The target is a type II toxin-antitoxin system mRNA interferase toxin of the RelE/StbE family, from the unclassified Parcubacteria group.

Target sequence: MNIIVHPSFKKAYKKRIINNKKLAQKVDERVILFQTDPFHPLLKNHALTGKKQDQRAISATGDYRIVYAPLSDNRALLLDVGTHNQVY

Starting minibinder: MTKKEKKELYDEVQEFLAKNFGENAPEALRIYRRLKKAGMDEEANLFLHGFLYGDMEIQDKVRKKMEKWIKEQ

Structure prediction before any mutation:
Amino acid sequence: MNIIVHPSFKKAYKKRIINNKKLAQKVDERVILFQTDPFHPLLKNHALTGKKQDQRAISATGDYRIVYAPLSDNRALLLDVGTHNQVY
Amino acid sequence: MTKKEKKELYDEVQEFLAKNFGENAPEALRIYRRLKKAGMDEEANLFLHGFLYGDMEIQDKVRKKMEKWIKEQ
């Protein structure tokens, strides 16, 4: 799975993730796991519903989620990262 | 870690940074794990972050850290 980083993901990462080094490490570990095995059981990869029906989420650590949109040719657009309440 | 093993890891990181710019996740994950196993947690985390997000400043930081590390005894 090849990733494309949307500006919205970079903004959320900078606002919510970058200043907590252990959290950033865990988020990045889950992103590389997603690239190599996108449906690995730890990721709990699932489709979103409602207004976000074309998007999916994976679990990072604790309550943190990474939101993405699947694209053609085995690509994924990273859209958002944050706690459940922040990204849903 | 032997001097030979140290040189091999150094070369692998520097070669990857020179040519695998954001496109080889299986090899990046393998190198990340080798750096972790060598006890180089900071270098490993920076390497992974620079690869995932295409961060040229972070990649340069990794190159410099590896250069310093290879010179240490």
């Amino acid at each position: 799975m090849n990733i494309i980083v949307h500006p919205s993901f970079k903004k959320a990462y900078k606002k919510r993730i970058i200043n907590n080094k252990k959290l950033a490490q865990k988020v990045d570990e889950r992103v590389i796991l997603f690239q190599t095995d996108p449906f690995h059981p730890l990721l709990k990869n699932h489709a979103l519903t409602g207004k976000k029906q074309d998007q999916r989420a994976i679990s990072a650590t604790g309550d943190y989620r990474i939101v993405y949109a699947p694209l053609s040719d085995n690509r994924a657009l990273l859209l958002d990262v944050g706690t459940h309440n922040q990204v849903y | 870690m032997t001097k030979k093993e140290k040189k091999e890891l150094y070369d692998e990181v520097q070669e990857f940074l020179a040519k695998n710019f954001g496109e080889n996740a299986p090899e990046a994950l393998r190198i990340y794990r080798r750096l972790k196993k060598a006890g180089m947690d900071e270098e490993a985390n920076l390497f992974l972050h620079g690869f995932l997000y295409g961060d040229m400043e972070i990649q340069d930081k990794v190159r410099k850290k590896m250069e310093k590390w290879i010179k240490e005894q």

All structures and outcomes here are computed rather than measured, so real binding may differ.

## Trial 1

What happens when Lys36, in the binder's first helix, changes to Asn?

Prediction: The edit is strongly deleterious, so the starting design remains the current lead. Lys36 only grazes the target's Gln25, yet with Asn the binder cannot be placed reliably. So faint a contact does not explain the loss, though lysine's charge or helix preference may matter.

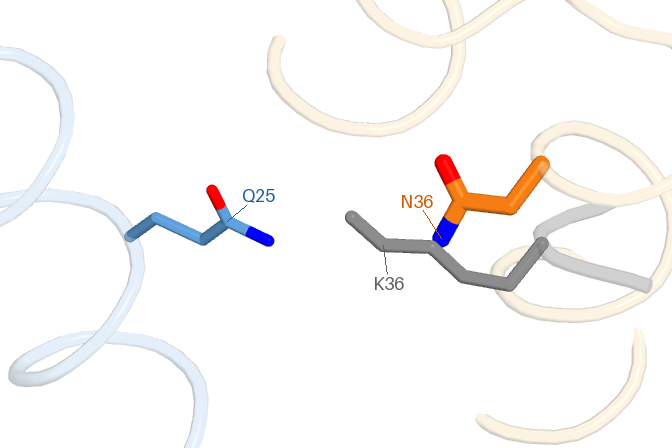
Lys36 to Asn near target Gln25, with the old side chain gray, the new one orange and target residues blue. In every panel, a dashed line is a polar contact in that particular model; the text counts only contacts that most of the models share.

## Trial 2

How does the binder fare with Pro26 to Gln in its first helix and Leu52 to Arg in its second?

Prediction: The pair is highly deleterious and is dropped. Pro26 just brushes the target's Thr36, while Leu52 rests against its Asp28, Val31 and Ile32. The variant's placement is uncertain. A charged arginine plausibly suits the greasy Val31 and Ile32 poorly, but the edits' effects cannot be separated.

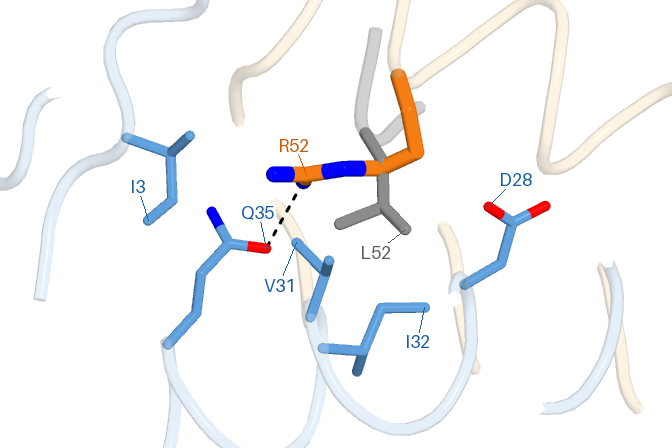
Leu52 to Arg, with target Asp28, Val31 and Ile32.

## Trial 3

What follows from Gln14 to Met in the first helix and Gly54 to Lys in the second?

Prediction: Together they are beneficial, giving a new current lead. Neither position touches the target consistently, before or after, so contacts do not explain the gain. Replacing a flexible glycine may steady the second helix, though either edit could be responsible.

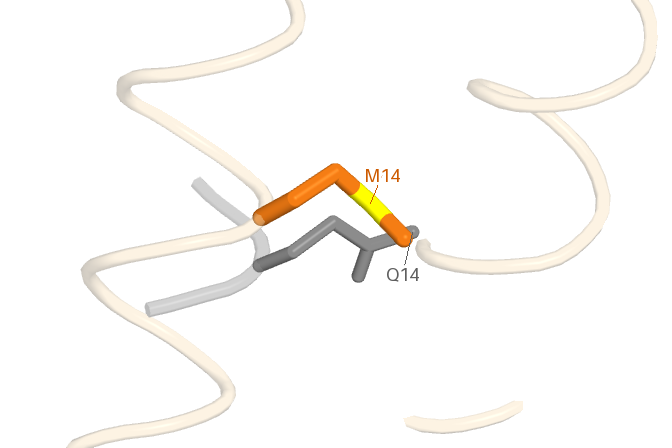
Gln14 to Met, with no target residue close enough to draw.

## Trial 4

What is the effect of Glu15 to Asp in the first helix with Ala44 to Gly in the second?

Prediction: The result is beneficial, and both edits are carried forward. Each shortens a side chain, and neither the old nor the new residues hold a lasting target contact. The cause is unclear, especially as both replacements usually favor helices less.

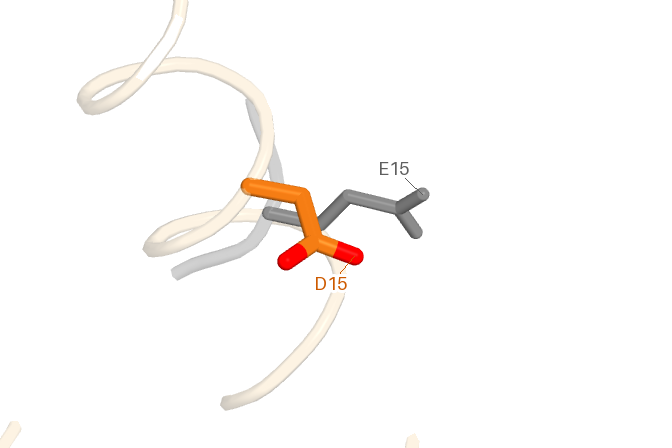
Glu15 to Asp, with no target residue within drawing range.

## Trial 5

How does Asn45 to Glu, in the second helix, compare with the current lead?

Prediction: It is severely deleterious and is not kept. The binder's Asn45 lies against the target's Gln25, whereas the Glu variant has no dependable binding arrangement. The edit lengthens the side chain and brings negative charge near the target's Glu29, so repulsion is a reasonable guess.

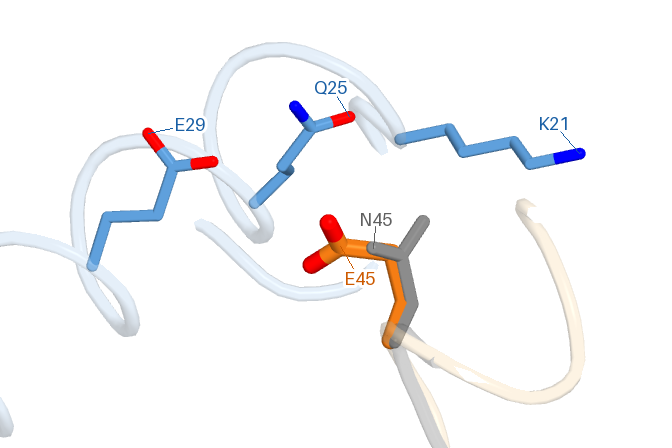
Asn45 to Glu, overlaid on the earlier pose beside target Lys21, Gln25 and Glu29.

## Trial 6

What comes of Leu29 to Tyr and Tyr32 to Lys, both in the first helix?

Prediction: The combination is strongly deleterious, and the current lead stands. The binder's Leu29 meets the target's Ile32, and its Tyr32 both leans on and hydrogen-bonds to the target's Glu29. Although lysine could in principle pair with that glutamate, no convincing complex emerges. Crowding at position 29 or loss of the ring at 32 could be responsible.

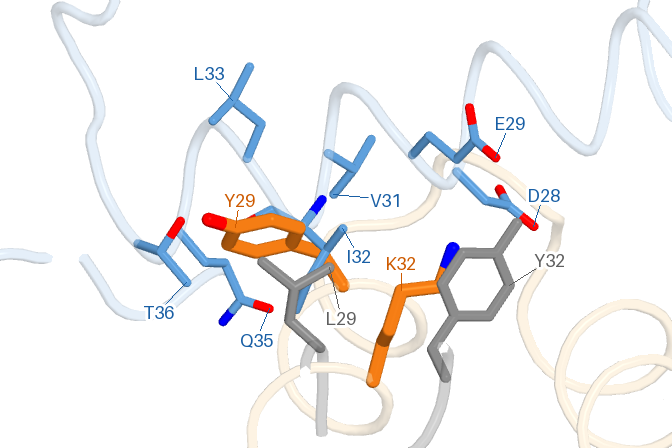
Leu29 to Tyr and Tyr32 to Lys, overlaid on the earlier pose near target Glu29, Ile32 and Leu33.

## Trial 7

What if Leu29 changes to His in the first helix and His49 to Tyr in the second?

Prediction: These edits are markedly deleterious, and neither is retained. The binder's His29 still touches the target's Ile32, though with a more polar side chain. Tyr49 stays against the target's Tyr13 but lacks the hydrogen bonds that His49 makes to Tyr13 and Asp28. Losing them is a likely cost, although position 29 may contribute.

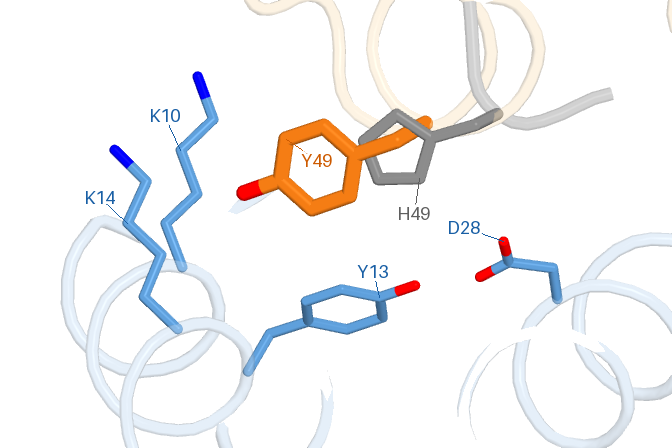
His49 to Tyr, with target Lys10, Tyr13, Lys14 and Asp28.

## Trial 8

How does the design respond to Leu29 to Thr in the first helix plus Tyr53 to Ile in the second?

Prediction: A large deleterious effect rules the pair out. In the current lead, Leu29 contacts the target's Ile32, while Tyr53 nestles among its Val5, Phe9, Tyr13 and Asp28 and hydrogen-bonds to that aspartate. The variant has no trustworthy pose. Both replacements are smaller and branch near the backbone, so they may fill these sites poorly, and isoleucine has no hydroxyl to offer Asp28.

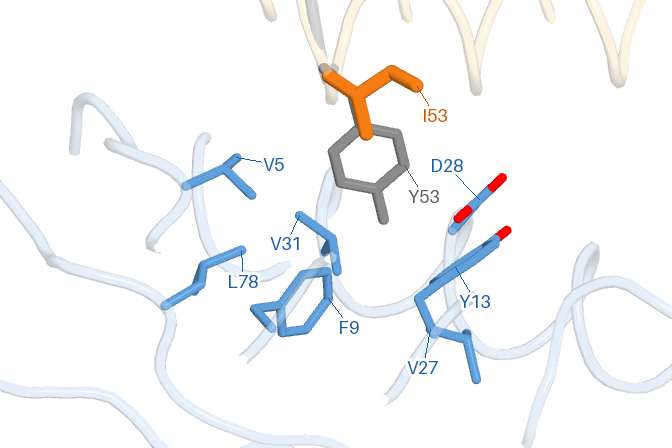
Tyr53 to Ile, overlaid on the earlier pose among target Val5, Phe9, Tyr13 and Asp28.

## Trial 9

What does Leu52 to Asp do in the second helix?

Prediction: It is strongly deleterious, so Leu52 stays. The leucine covers the target's Asp28, Val31 and Ile32, and with aspartate the binder's position becomes unresolved. Burying a charge there, beside another aspartate, is probably costly. Together with the arginine variant, this suggests that the site prefers a nonpolar residue to either charge.

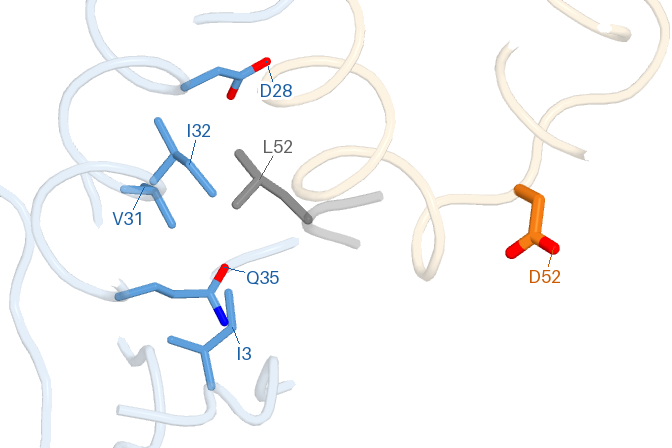
Leu52 to Asp, overlaid on the earlier pose beside target Asp28, Val31 and Ile32.

## Trial 10

Where do Pro26 to Thr and Tyr32 to Glu, both in the first helix, leave the design?

Prediction: The outcome is heavily deleterious, and both are discarded. Pro26 now sits against the target's Thr36, and Tyr32 still hydrogen-bonds to its Glu29, but the variant yields no credible complex. Glutamate removes the ring and would face a like charge, which may explain the loss, though threonine's share is unknown.

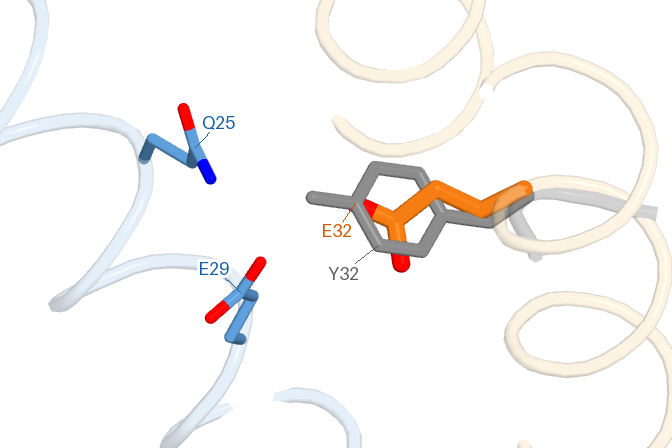
Tyr32 to Glu, overlaid on the earlier pose near target Gln25 and Glu29.

## Trial 11

What is expected from Tyr32 to Ser alone, in the first helix?

Prediction: This too is strongly deleterious and is set aside. The binder loses its well-defined placement, in which Tyr32 lies along the target's Glu29 and hydrogen-bonds to it. Serine keeps a hydroxyl, but presumably lacks the reach and surface of tyrosine.

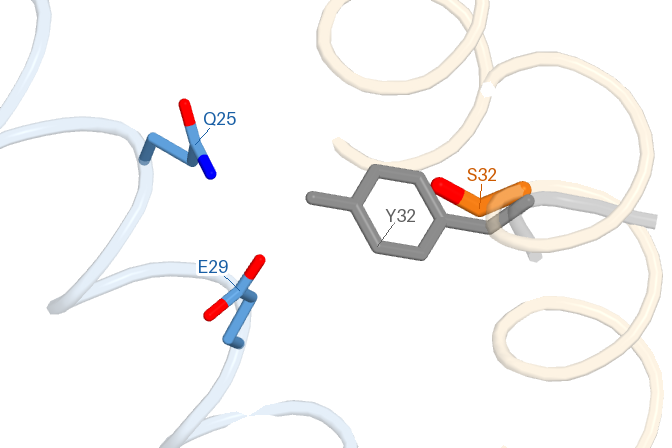
Tyr32 to Ser, overlaid on the earlier pose near target Gln25 and Glu29.

## Trial 12

What results from Pro26 to Lys in the first helix and Asp60 to Glu in the second?

Prediction: The pair is beneficial and joins the current lead. Lys26 rests on the target's Thr36 as proline does, and neither acid at position 60 engages the target consistently. Contacts therefore leave the gain unexplained. Both new residues generally suit helices better, but neither can take sole credit.

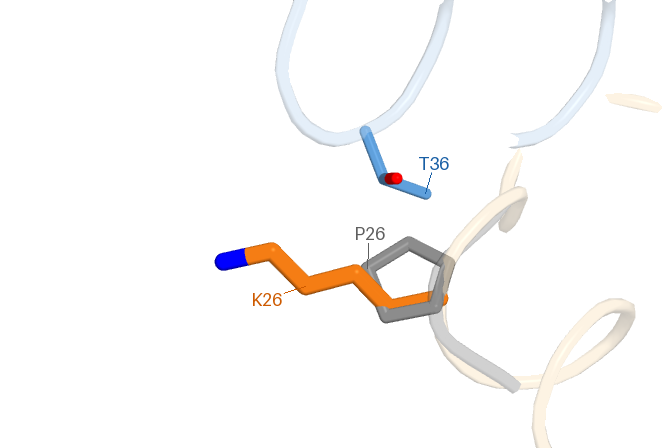
Pro26 to Lys beside target Thr36.

## Trial 13

How does Tyr32 to Leu, in the first helix, turn out?

Prediction: The change is sharply deleterious, and Tyr32 remains. Leucine offers bulk but cannot reproduce tyrosine's hydrogen bond to the target's Glu29, and no reliable pose is found. Alongside the serine result, this suggests that the position needs both a large ring and a polar tip.

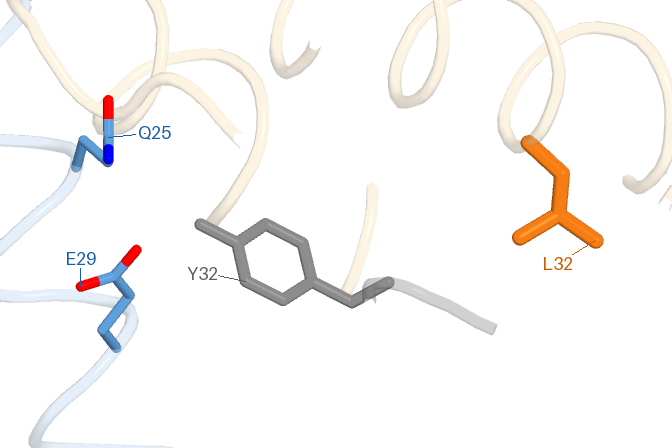
Tyr32 to Leu, overlaid on the earlier pose near target Gln25 and Glu29.

## Trial 14

What does His49 to Tyr, in the second helix, do on its own?

Prediction: It is strongly deleterious, leaving the current lead unchanged. His49 touches the target's Tyr13 and hydrogen-bonds to both it and Asp28, while this variant cannot be positioned with confidence. As in trial 7, the longer tyrosine seems unable to replace histidine's compact polar ring.

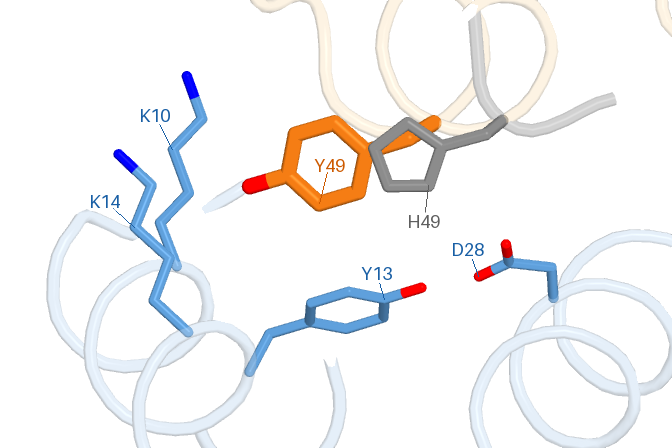
His49 to Tyr alone, with target Lys10, Tyr13, Lys14 and Asp28.

## Trial 15

What happens with Tyr32 to Leu in the first helix and Tyr53 to His in the second?

Prediction: The effect is severely deleterious, and neither edit is adopted. The binder's Tyr32 hydrogen-bonds to the target's Glu29, and Tyr53 to its Asp28 amid Val5, Phe9 and Tyr13. Without them the arrangement is uncertain. Since Leu32 alone causes a large loss, this says little about His53.

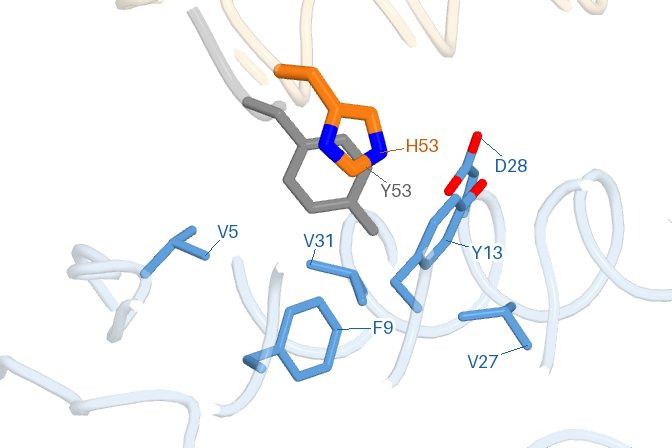
Tyr53 to His among target Val5, Phe9, Tyr13 and Asp28.

## Trial 16

What is the outcome of Asp55 to Gln, in the second helix?

Prediction: The edit is beneficial and is kept. Asp55 has no persistent target contact, whereas the longer, neutral Gln55 reaches the target's Ile3 and hydrogen-bonds to its Gln35. The binder also shifts. Its Asp15 gains a salt bridge to the target's Arg75, Ala18 meets the target's Asn2, and Ala25 forms a backbone hydrogen bond with Thr36. Meanwhile, the binder's Leu29 and Leu52 leave the target's Ile32, and Tyr53 leaves Val5. The gain may reflect this whole rearrangement.

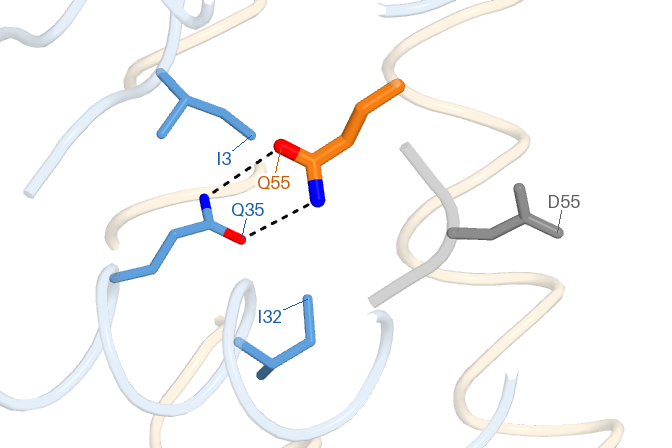
Asp55 to Gln near target Ile3, Ile32 and Gln35, with the old binder overlaid on the new pose.

## What the predictions favor

The best design, from trial 16, is predicted to be far better than the start and has a confidently modelled interface. It carries Gln14 to Met, Glu15 to Asp, Pro26 to Lys, Ala44 to Gly, Gly54 to Lys, Asp55 to Gln and Asp60 to Glu.

Final sequence: MTKKEKKELYDEVMDFLAKNFGENAKEALRIYRRLKKAGMDEEGNLFLHGFLYKQMEIQEKVRKKMEKWIKEQ

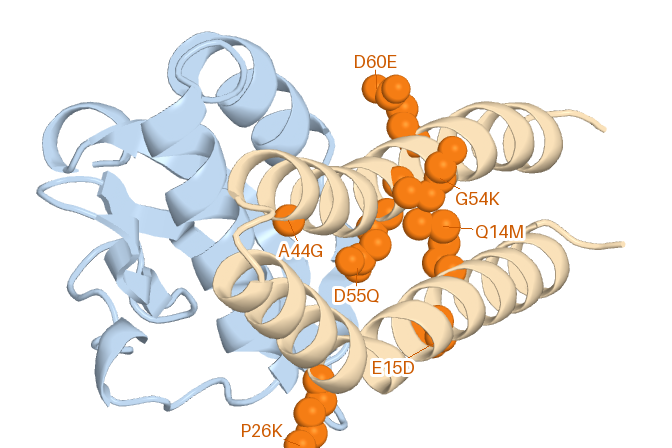
The final complex, with the target pale blue, the binder pale orange and side chains that differ from the start as orange spheres.

The predictions favor nonpolar binder residues along the target helix bearing Val31, Ile32 and Leu33: Leu29, Leu48, Phe51 and Leu52, of which only Leu52 is tested alone. They also favor specific polar partners: His49 for the target's Tyr13 and Asp28, Asn45 beside Gln25, Gln55 for Gln35, and Tyr32, which in the final pose lies on Glu29 and hydrogen-bonds to Gln25.

In that pose, the binder's Met56 occupies the target's Val5, Phe9 and Tyr13 patch, and Tyr53 meets Ile18. Around the edges, the binder's Asp15 pairs with Arg75, Glu57 and Glu60 pair with Lys10, and Gln59 and Arg63 hydrogen-bond to a target strand's backbone, though none of these contacts is tested separately.

The predictions argue against charge at binder position 52, glutamate at 45, tyrosine at 49, asparagine at 36, and giving up either the ring or the hydroxyl of Tyr32.